A phenylalanine on a helix, beside a stretch of β-strands, marks the site considered here on the ribonuclease P protein component of Limosilactobacillus fermentum. The binder is a nanobody, followed through a ranked series of variants. All structures and binding effects are computed, not measured.

Target sequence: MKKSYRIKKESDFQRVFETHNSVANHKFVIYQMQKPNQPHFRVGISVGKKVGNAVQRGWVKRRIRQTLLEVKPELKQDVDFLVIARKSAADLSMKEIKKNLVHALTLAHLFEEK

Starting nanobody: QVQLQESGGGLVQPGSSLRLSCAASGFIFEDYLMAWVRQAPGKGPEWVSSIIDEDGLEIYATSVKGRFSISRDNPSKTLYLQMNSLRPEDSAVYYCARDAPNGQRNSMEYRGQGTQVTVSS

Backbone model:
């Protein structure tokens, strides 16, 4: 996923989190912030240290990015959002990560309605 | 019936430490994100910290990062806030809050009486 689609600054993560506009399922928490007139979405990914070691956290993070790339054309554009992997995401297969992340994004109303 | 009961506040000098506790009941504690919110006299509520899972994903307001530590114990249904290096600006009533249940969009809820923290020389 292109760097322009990533939230990189800690202050930008903090702003999205502070909206407290969130939904969760058993595997993921999604926070979001409306960004009127933003040409495309930005996403921040957080995988806590308790999910596993650096290799396992990296694996989960890469699978989240892959899922986001696959659904990118269907996502709303005028938003910043956070994908936060819960501890229980550590044991998921790629298929399960995709299923649960798409479900969480659906609960968050982050897909375009067309 | 959802209940959140805060304790552990007190009157302390600058630089001191306090540990706050929140006893929760009436809901499936482990399903919820938990948070601490504080309110100083004449000000609106200020979010302090949130914790997603028992073993990780703690998030802090910039004003307390590095000094405060949030934790939870899901078996005992208890939320904690360890406050180190306390400053006069930390003086407030501290509330335990729950957020974002599994499978539901939610907003932060405060239900307890709070616990007073006063930092003064």
């Amino acid at each position: 996923m292109k760097k322009s689609y990533r939230i990189k600054k800690e202050s930008d993560f903090q702003r999205v989190f502070e909206t407290h506009n969130s939904v969760a399922n058993h595997k993921f928490v999604i926070y979001q912030m409306q960004k009127p007139n933003q040409p495309h979405f930005r996403v921040g990914i957080s995988v806590g240290k308790k999910v596993g070691n650096a290799v396992q956290r990296g694996w989960v993070k890469r699978r989240i990015r892959q899922t986001l790339l696959e659904v990118k054309p269907e996502l709303k554009q005028d938003v910043d959002f956070l994908v936060i992997a819960r501890k229980s995401a550590a044991d998921l297969s790629m298929k399960e990560i995709k299923k649960n992340l798409v479900h969480a994004l659906t609960l968050a109303h982050l897909f375009e309605e067309k | 019936q959802v209940q959140l009961q805060e304790s552990g506040g007190g009157l302390v000098q600058p630089g001191s430490s306090l540990r706050l506790s929140c006893a929760a009941s009436g809901f499936i504690f482990e399903d919820y994100l938990m948070a601490w919110v504080r309110q100083a006299p004449g000000k609106g509520p200020e979010w302090v910290s949130s914790i997603i899972d028992e073993d990780g994903l703690e998030i802090y307001a910039t004003s307390v990062k590095g000094r405060f530590s949030i934790s939870r114990d899901n078996p005992s249904k208890t939320l904690y806030l360890q406050m180190n290096s306390l400053r006069p600006e930390d003086s407030a009533v501290y509330y335990c809050a729950r957020d974002a249940p599994n499978g539901q969009r939610n907003s932060m809820e405060y239900r307890g009486q709070g616990t007073q923290v006063t930092v003064s020389s």

Numbering runs sequentially along each chain, without an antibody scheme. The phenylalanine is target F17, and binder I59 rests against it. Binder L33 and I52 meet the strands at target V29, Y31 and I84, while CDR3 reaches target H20, A24 and H26.

Trial 1 combines I59W, N102K and G103D, and predicted binding moves downward. The replacements alter the CDR2 contact with target F17 and the CDR3 residues that hydrogen-bond to target H26 and A24. The variant cannot be placed reliably, so the cause stays open.

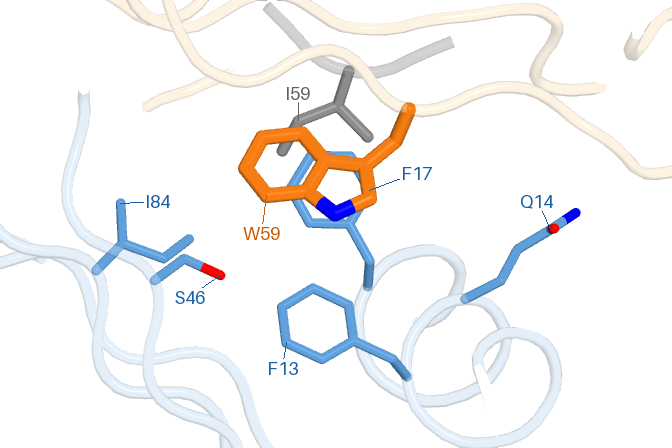
I59W near target Q14, F17 and I84, with the old side chain gray, the new one orange and target residues blue. Here and below, any dashes link polar atoms that lie close in one sampled model; a bond that most other predictions lack is treated as absent in the text.

In trial 2, the L57S, R105G, N106S mutant looks like a large step backward in prediction. L57 in CDR2 only brushes target S46 and I84, and the two CDR3 residues graze the region around target S22. No dependable pose emerges, and such light contacts hardly explain the loss.

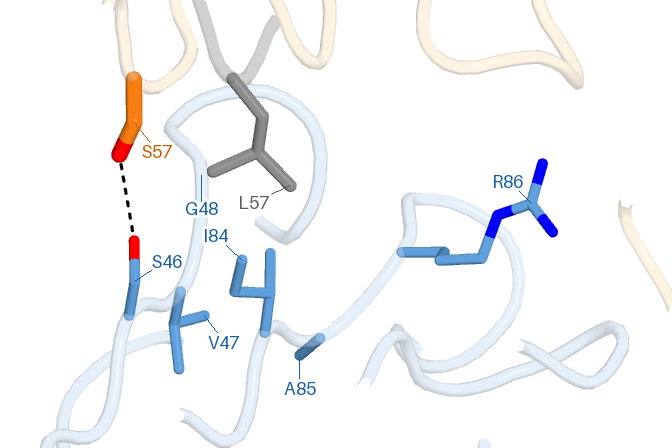
L57S near target S46, V47 and I84.

Trial 3, I59V with A100H, is predicted to match the running best. The smaller valine still meets target F17, and histidine turns a faint CDR3 touch on target A24 into packing and a hydrogen bond with target S22. An added bond need not bring a net gain, and neither replacement is kept.

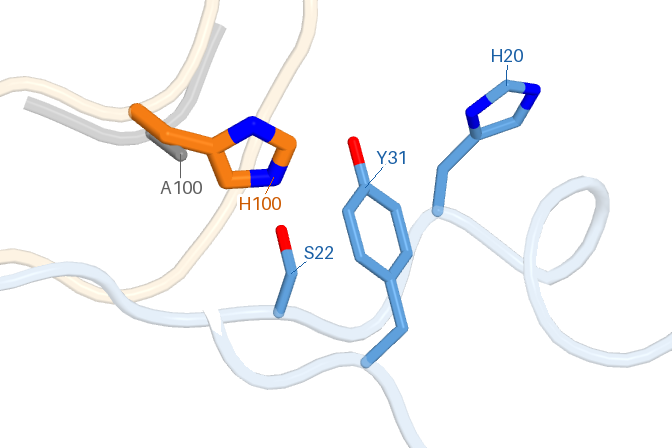
A100H near target H20, S22 and Y31.

One would expect trial 4, with D55Y, G56Y and G103P, to bind more weakly than the running best. Beforehand, D55 lies against target K50, G56 has no steady partner, and G103 shares a backbone hydrogen bond with target A24. Two added rings might crowd CDR2, or proline might distort CDR3, but the new pose is too uncertain to tell.

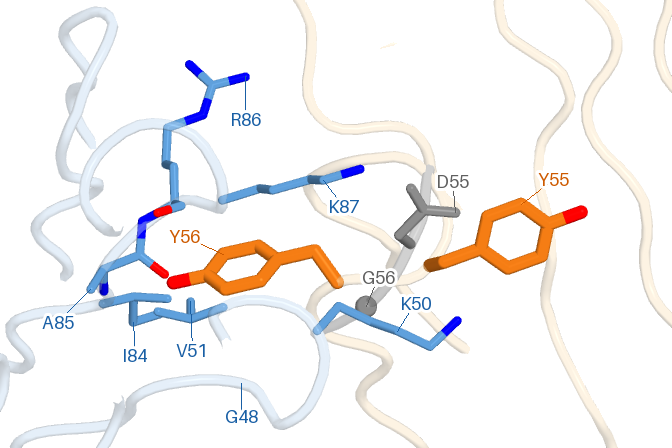
D55Y and G56Y, laid onto the earlier design's pose, near target G48, K50 and R86.

For trial 5, I52D with G56Y, the predicted direction is sharply downward. I52 in CDR2 normally nestles against target I84. Aspartate would put a charge against that hydrocarbon, a plausible cost, though there is no trustworthy structure to check.

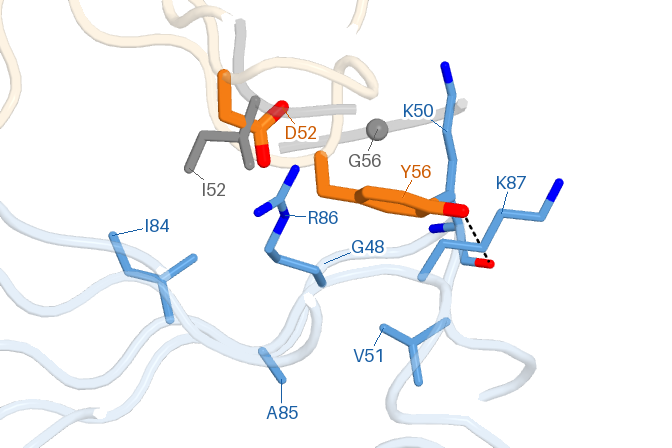
G56Y and I52D near target G48, K50 and I84.

Trial 6, R105N, looks like a wash in the calculation. This CDR3 arginine skims target S22 and V23, and asparagine skims target N21 and S22. Neither seems to contribute much here, and the starting design remains the running best.

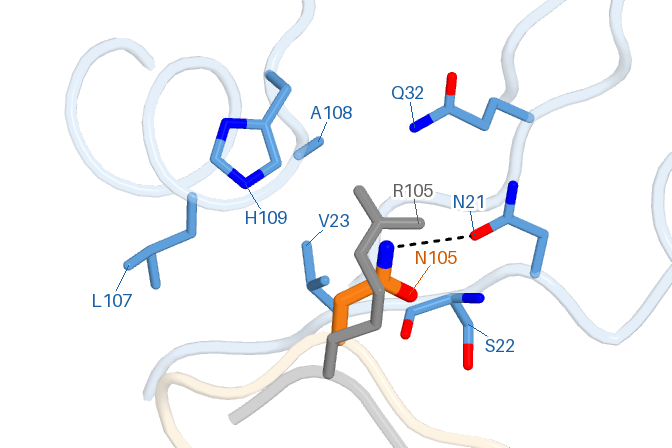
R105N near target N21, S22 and V23.

Trial 7, G56S, is predicted to outperform the running best. Where glycine has no lasting contact, serine hydrogen-bonds to the backbone of target K49, which probably helps secure CDR2. The replacement stands alone, so it earns the credit, and it is carried forward.

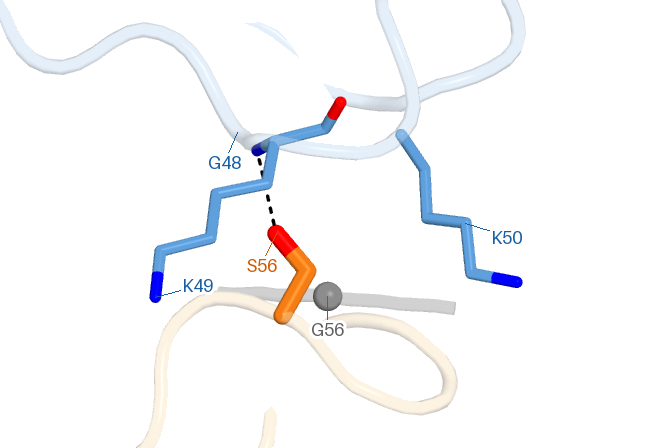
G56S near target G48, K49 and K50.

One would expect trial 8, with D53E, A100N and G103Y, to bind more tightly than the running best. In CDR2, glutamate gives up aspartate's salt bridge to target R86, but keeps the bond to the target K87 backbone and now lies against both residues. In CDR3, the previously idle position 100 hydrogen-bonds to target S22 and packs against S22 and V23. G103, by now only grazing target V23, becomes a tyrosine that spreads over target N25, H26, H103 and L107 and hydrogen-bonds to H26. A ring with a polar tip suits such a mixed surface, but the credit cannot be divided. All three replacements are kept.

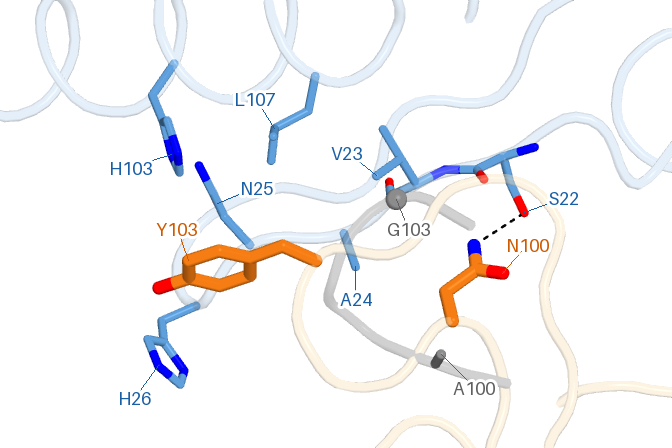
G103Y and A100N near target S22, V23, H26 and L107.

Trial 9 brings E53D, N106L and M108L, and predicted binding falls steeply. Aspartate regains the salt bridge to target R86. In CDR3, however, L106 loses asparagine's hydrogen bonds to target N21 and S22, L108 loses methionine's contact with target H20, and binder N100 loses its bond to S22. Damage to this polar network is the likeliest explanation.

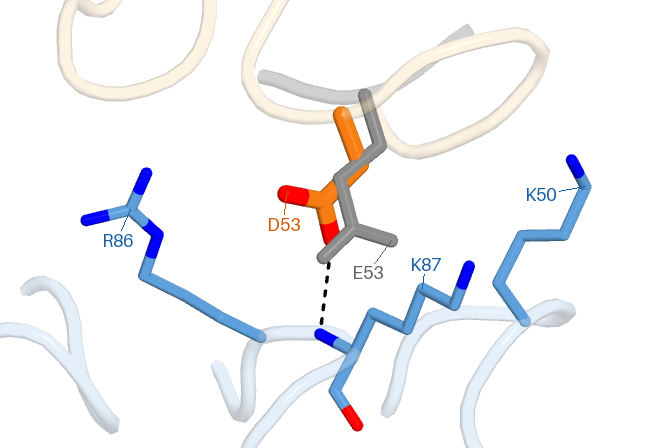
E53D near target K50, R86 and K87.

In trial 10, the S56F, D99Q mutant looks like an improvement as modelled. Phenylalanine trades serine's bond to target K49 for packing against target V47, G48 and I84, a nonpolar patch suited to a flat ring. Glutamine moves a CDR3 hydrogen bond from target H20 to Y31. Binder L57 also gains target F17, while I52 leaves target I84. Both replacements join the running best.

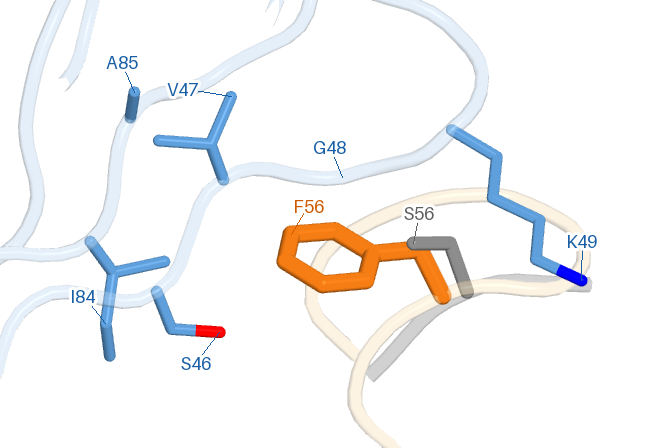
S56F near target V47, G48 and I84.

Trial 11, with F56W, L57I and N100L, is predicted to underperform the running best by a wide margin. Tryptophan leaves target V47 and I84 for V51 and A85 through K87, and I57 keeps target I84 but loses F17. L100 still packs against target S22 and V23, yet lacks the hydrogen bonds that asparagine makes. The larger ring's wider reach apparently does not offset these losses.

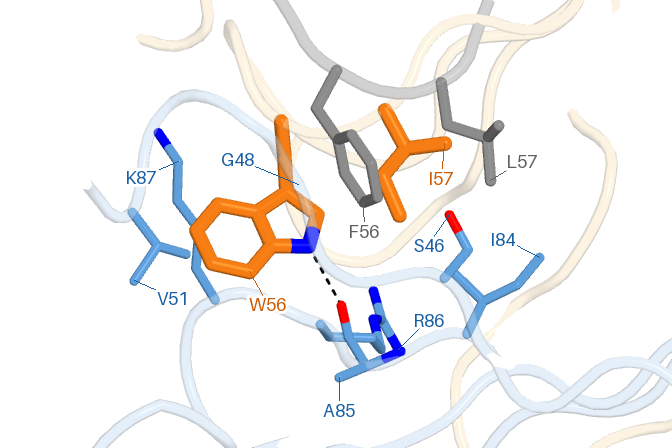
F56W and L57I near target G48, V51, I84 and R86.

One would expect trial 12, I59P with N106Y, to bind far more weakly than the running best. Proline retains target F17 but exchanges Y31 for E18, and tyrosine keeps none of asparagine's bonds to target N21 and S22. The nanobody shifts, and its L57 comes off target F17 and I84. Binder E58 gains hydrogen bonds to target H20 and Y31, seemingly too little compensation for two disturbed loops.

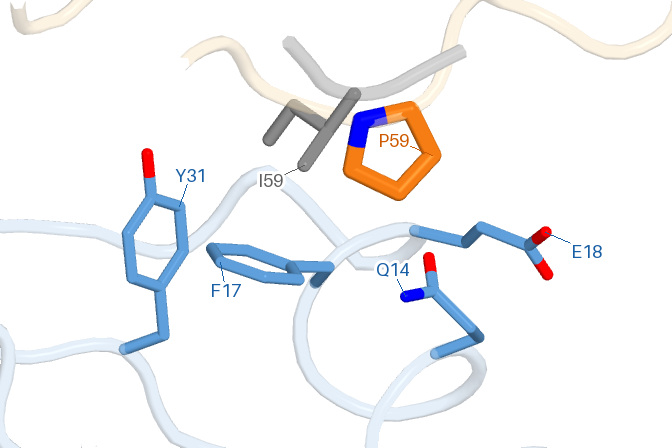
I59P near target F17, E18 and Y31.

For trial 13, with E53L, F56H and N100Q, predicted binding heads strongly downward. Leucine lies against target I84 and R86 but drops the bond to K87. Histidine bonds to target S46 while surrendering V47 and I84. Glutamine, just one methylene longer than asparagine, loses hold of target S22 and V23. The whole pose moves too, making blame hard to assign.

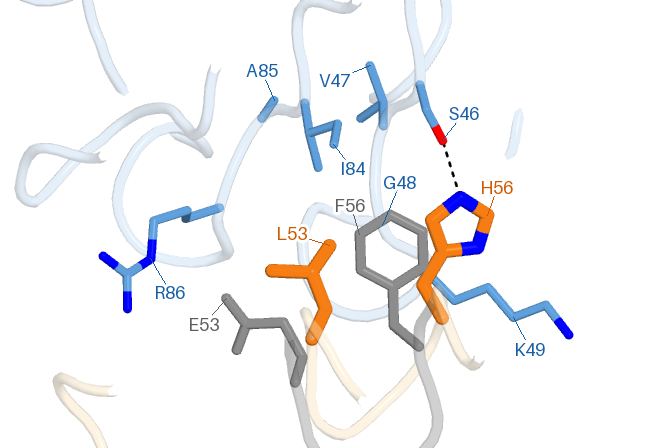
F56H and E53L near target S46, G48, I84 and R86.

In trial 14, the D31Y, E53D, R105P mutant looks like a major predicted setback. In CDR1, a backbone hydrogen bond with target R86 gives way to tyrosine packing at target H26. D53 swaps the target K87 contacts for a salt bridge to R86. R105, marginal in trial 6, by now lies along target V23, L107, A108 and H109 and bonds to H109, whereas proline merely brushes target N21. A position's role can evidently change as its neighbours do.

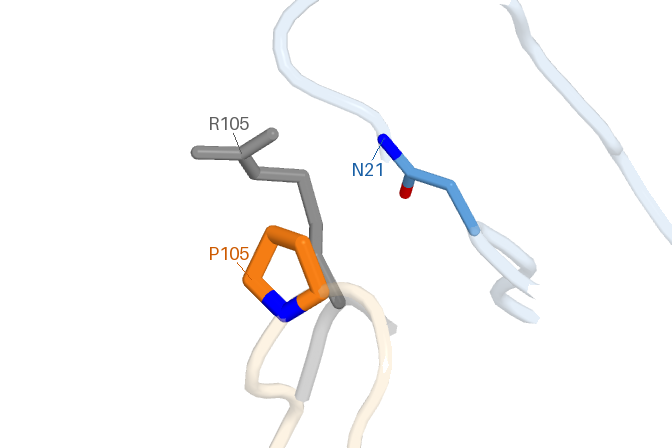
R105P near target N21, with the old binder laid onto the new pose.

Trial 15, with Q99Y, N100S and N106L, is computed to underperform the running best. Y99 loses the bond to target Y31, and S100 loses target S22 and V23. L106 this time preserves the backbone pairing with target S22 and packs against S22 and V23, but the bond to N21 disappears. The three CDR3 amides appear to fit this surface better as a group.

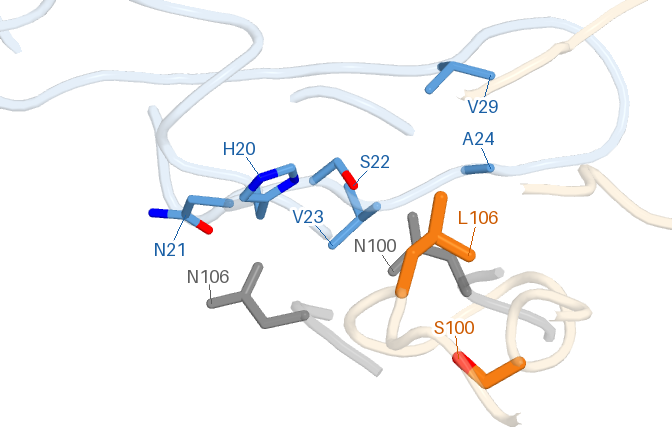
N106L and N100S near target N21, S22 and V23.

One would expect trial 16, E53R, to bind much more weakly than the running best. Glutamate lies against target K87 and bonds to its backbone, while the arginine variant finds no convincing pose. Repulsion from target R86 and K87 is a reasonable inference, although added bulk may also matter.

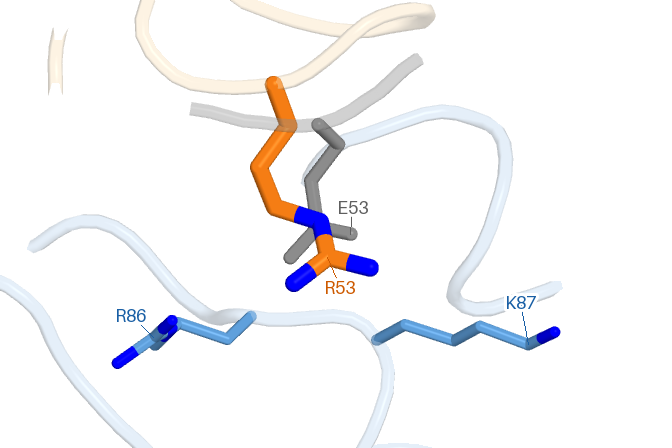
E53R near target R86 and K87.

The overall best is the design from trial 10, predicted to bind far better than the start. It carries D53E, G56F, D99Q, A100N and G103Y.

Final nanobody: QVQLQESGGGLVQPGSSLRLSCAASGFIFEDYLMAWVRQAPGKGPEWVSSIIEEDFLEIYATSVKGRFSISRDNPSKTLYLQMNSLRPEDSAVYYCARQNPNYQRNSMEYRGQGTQVTVSS

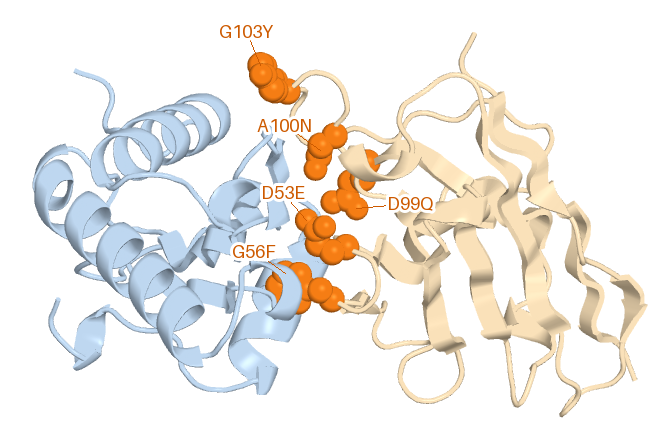
The whole final complex, with the target pale blue, the binder pale orange and side chains that differ from the start as orange spheres.

Against this target, the predictions favor a largely hydrophobic CDR2, with F56, L57 and I59 covering target F17, Y31, V47, G48 and I84. Beside it they favor an acidic residue at binder position 53, glutamate in the best design, facing target R86 and K87. In CDR3 they favor amides, with Q99 bonding to target Y31, N100 to target S22, and N106 to target N21 and S22. Y103 and R105 add large side chains that both pack and hydrogen-bond around target H26, L107 and H109.

The clearest thing to avoid is arginine at binder position 53. The predictions also disfavor variants with a charge at 52, tryptophan or histidine in place of F56, proline at 59, 103 or 105, or any tested replacement of N100 or N106. These warnings are more tentative, since each rests on replacements made together.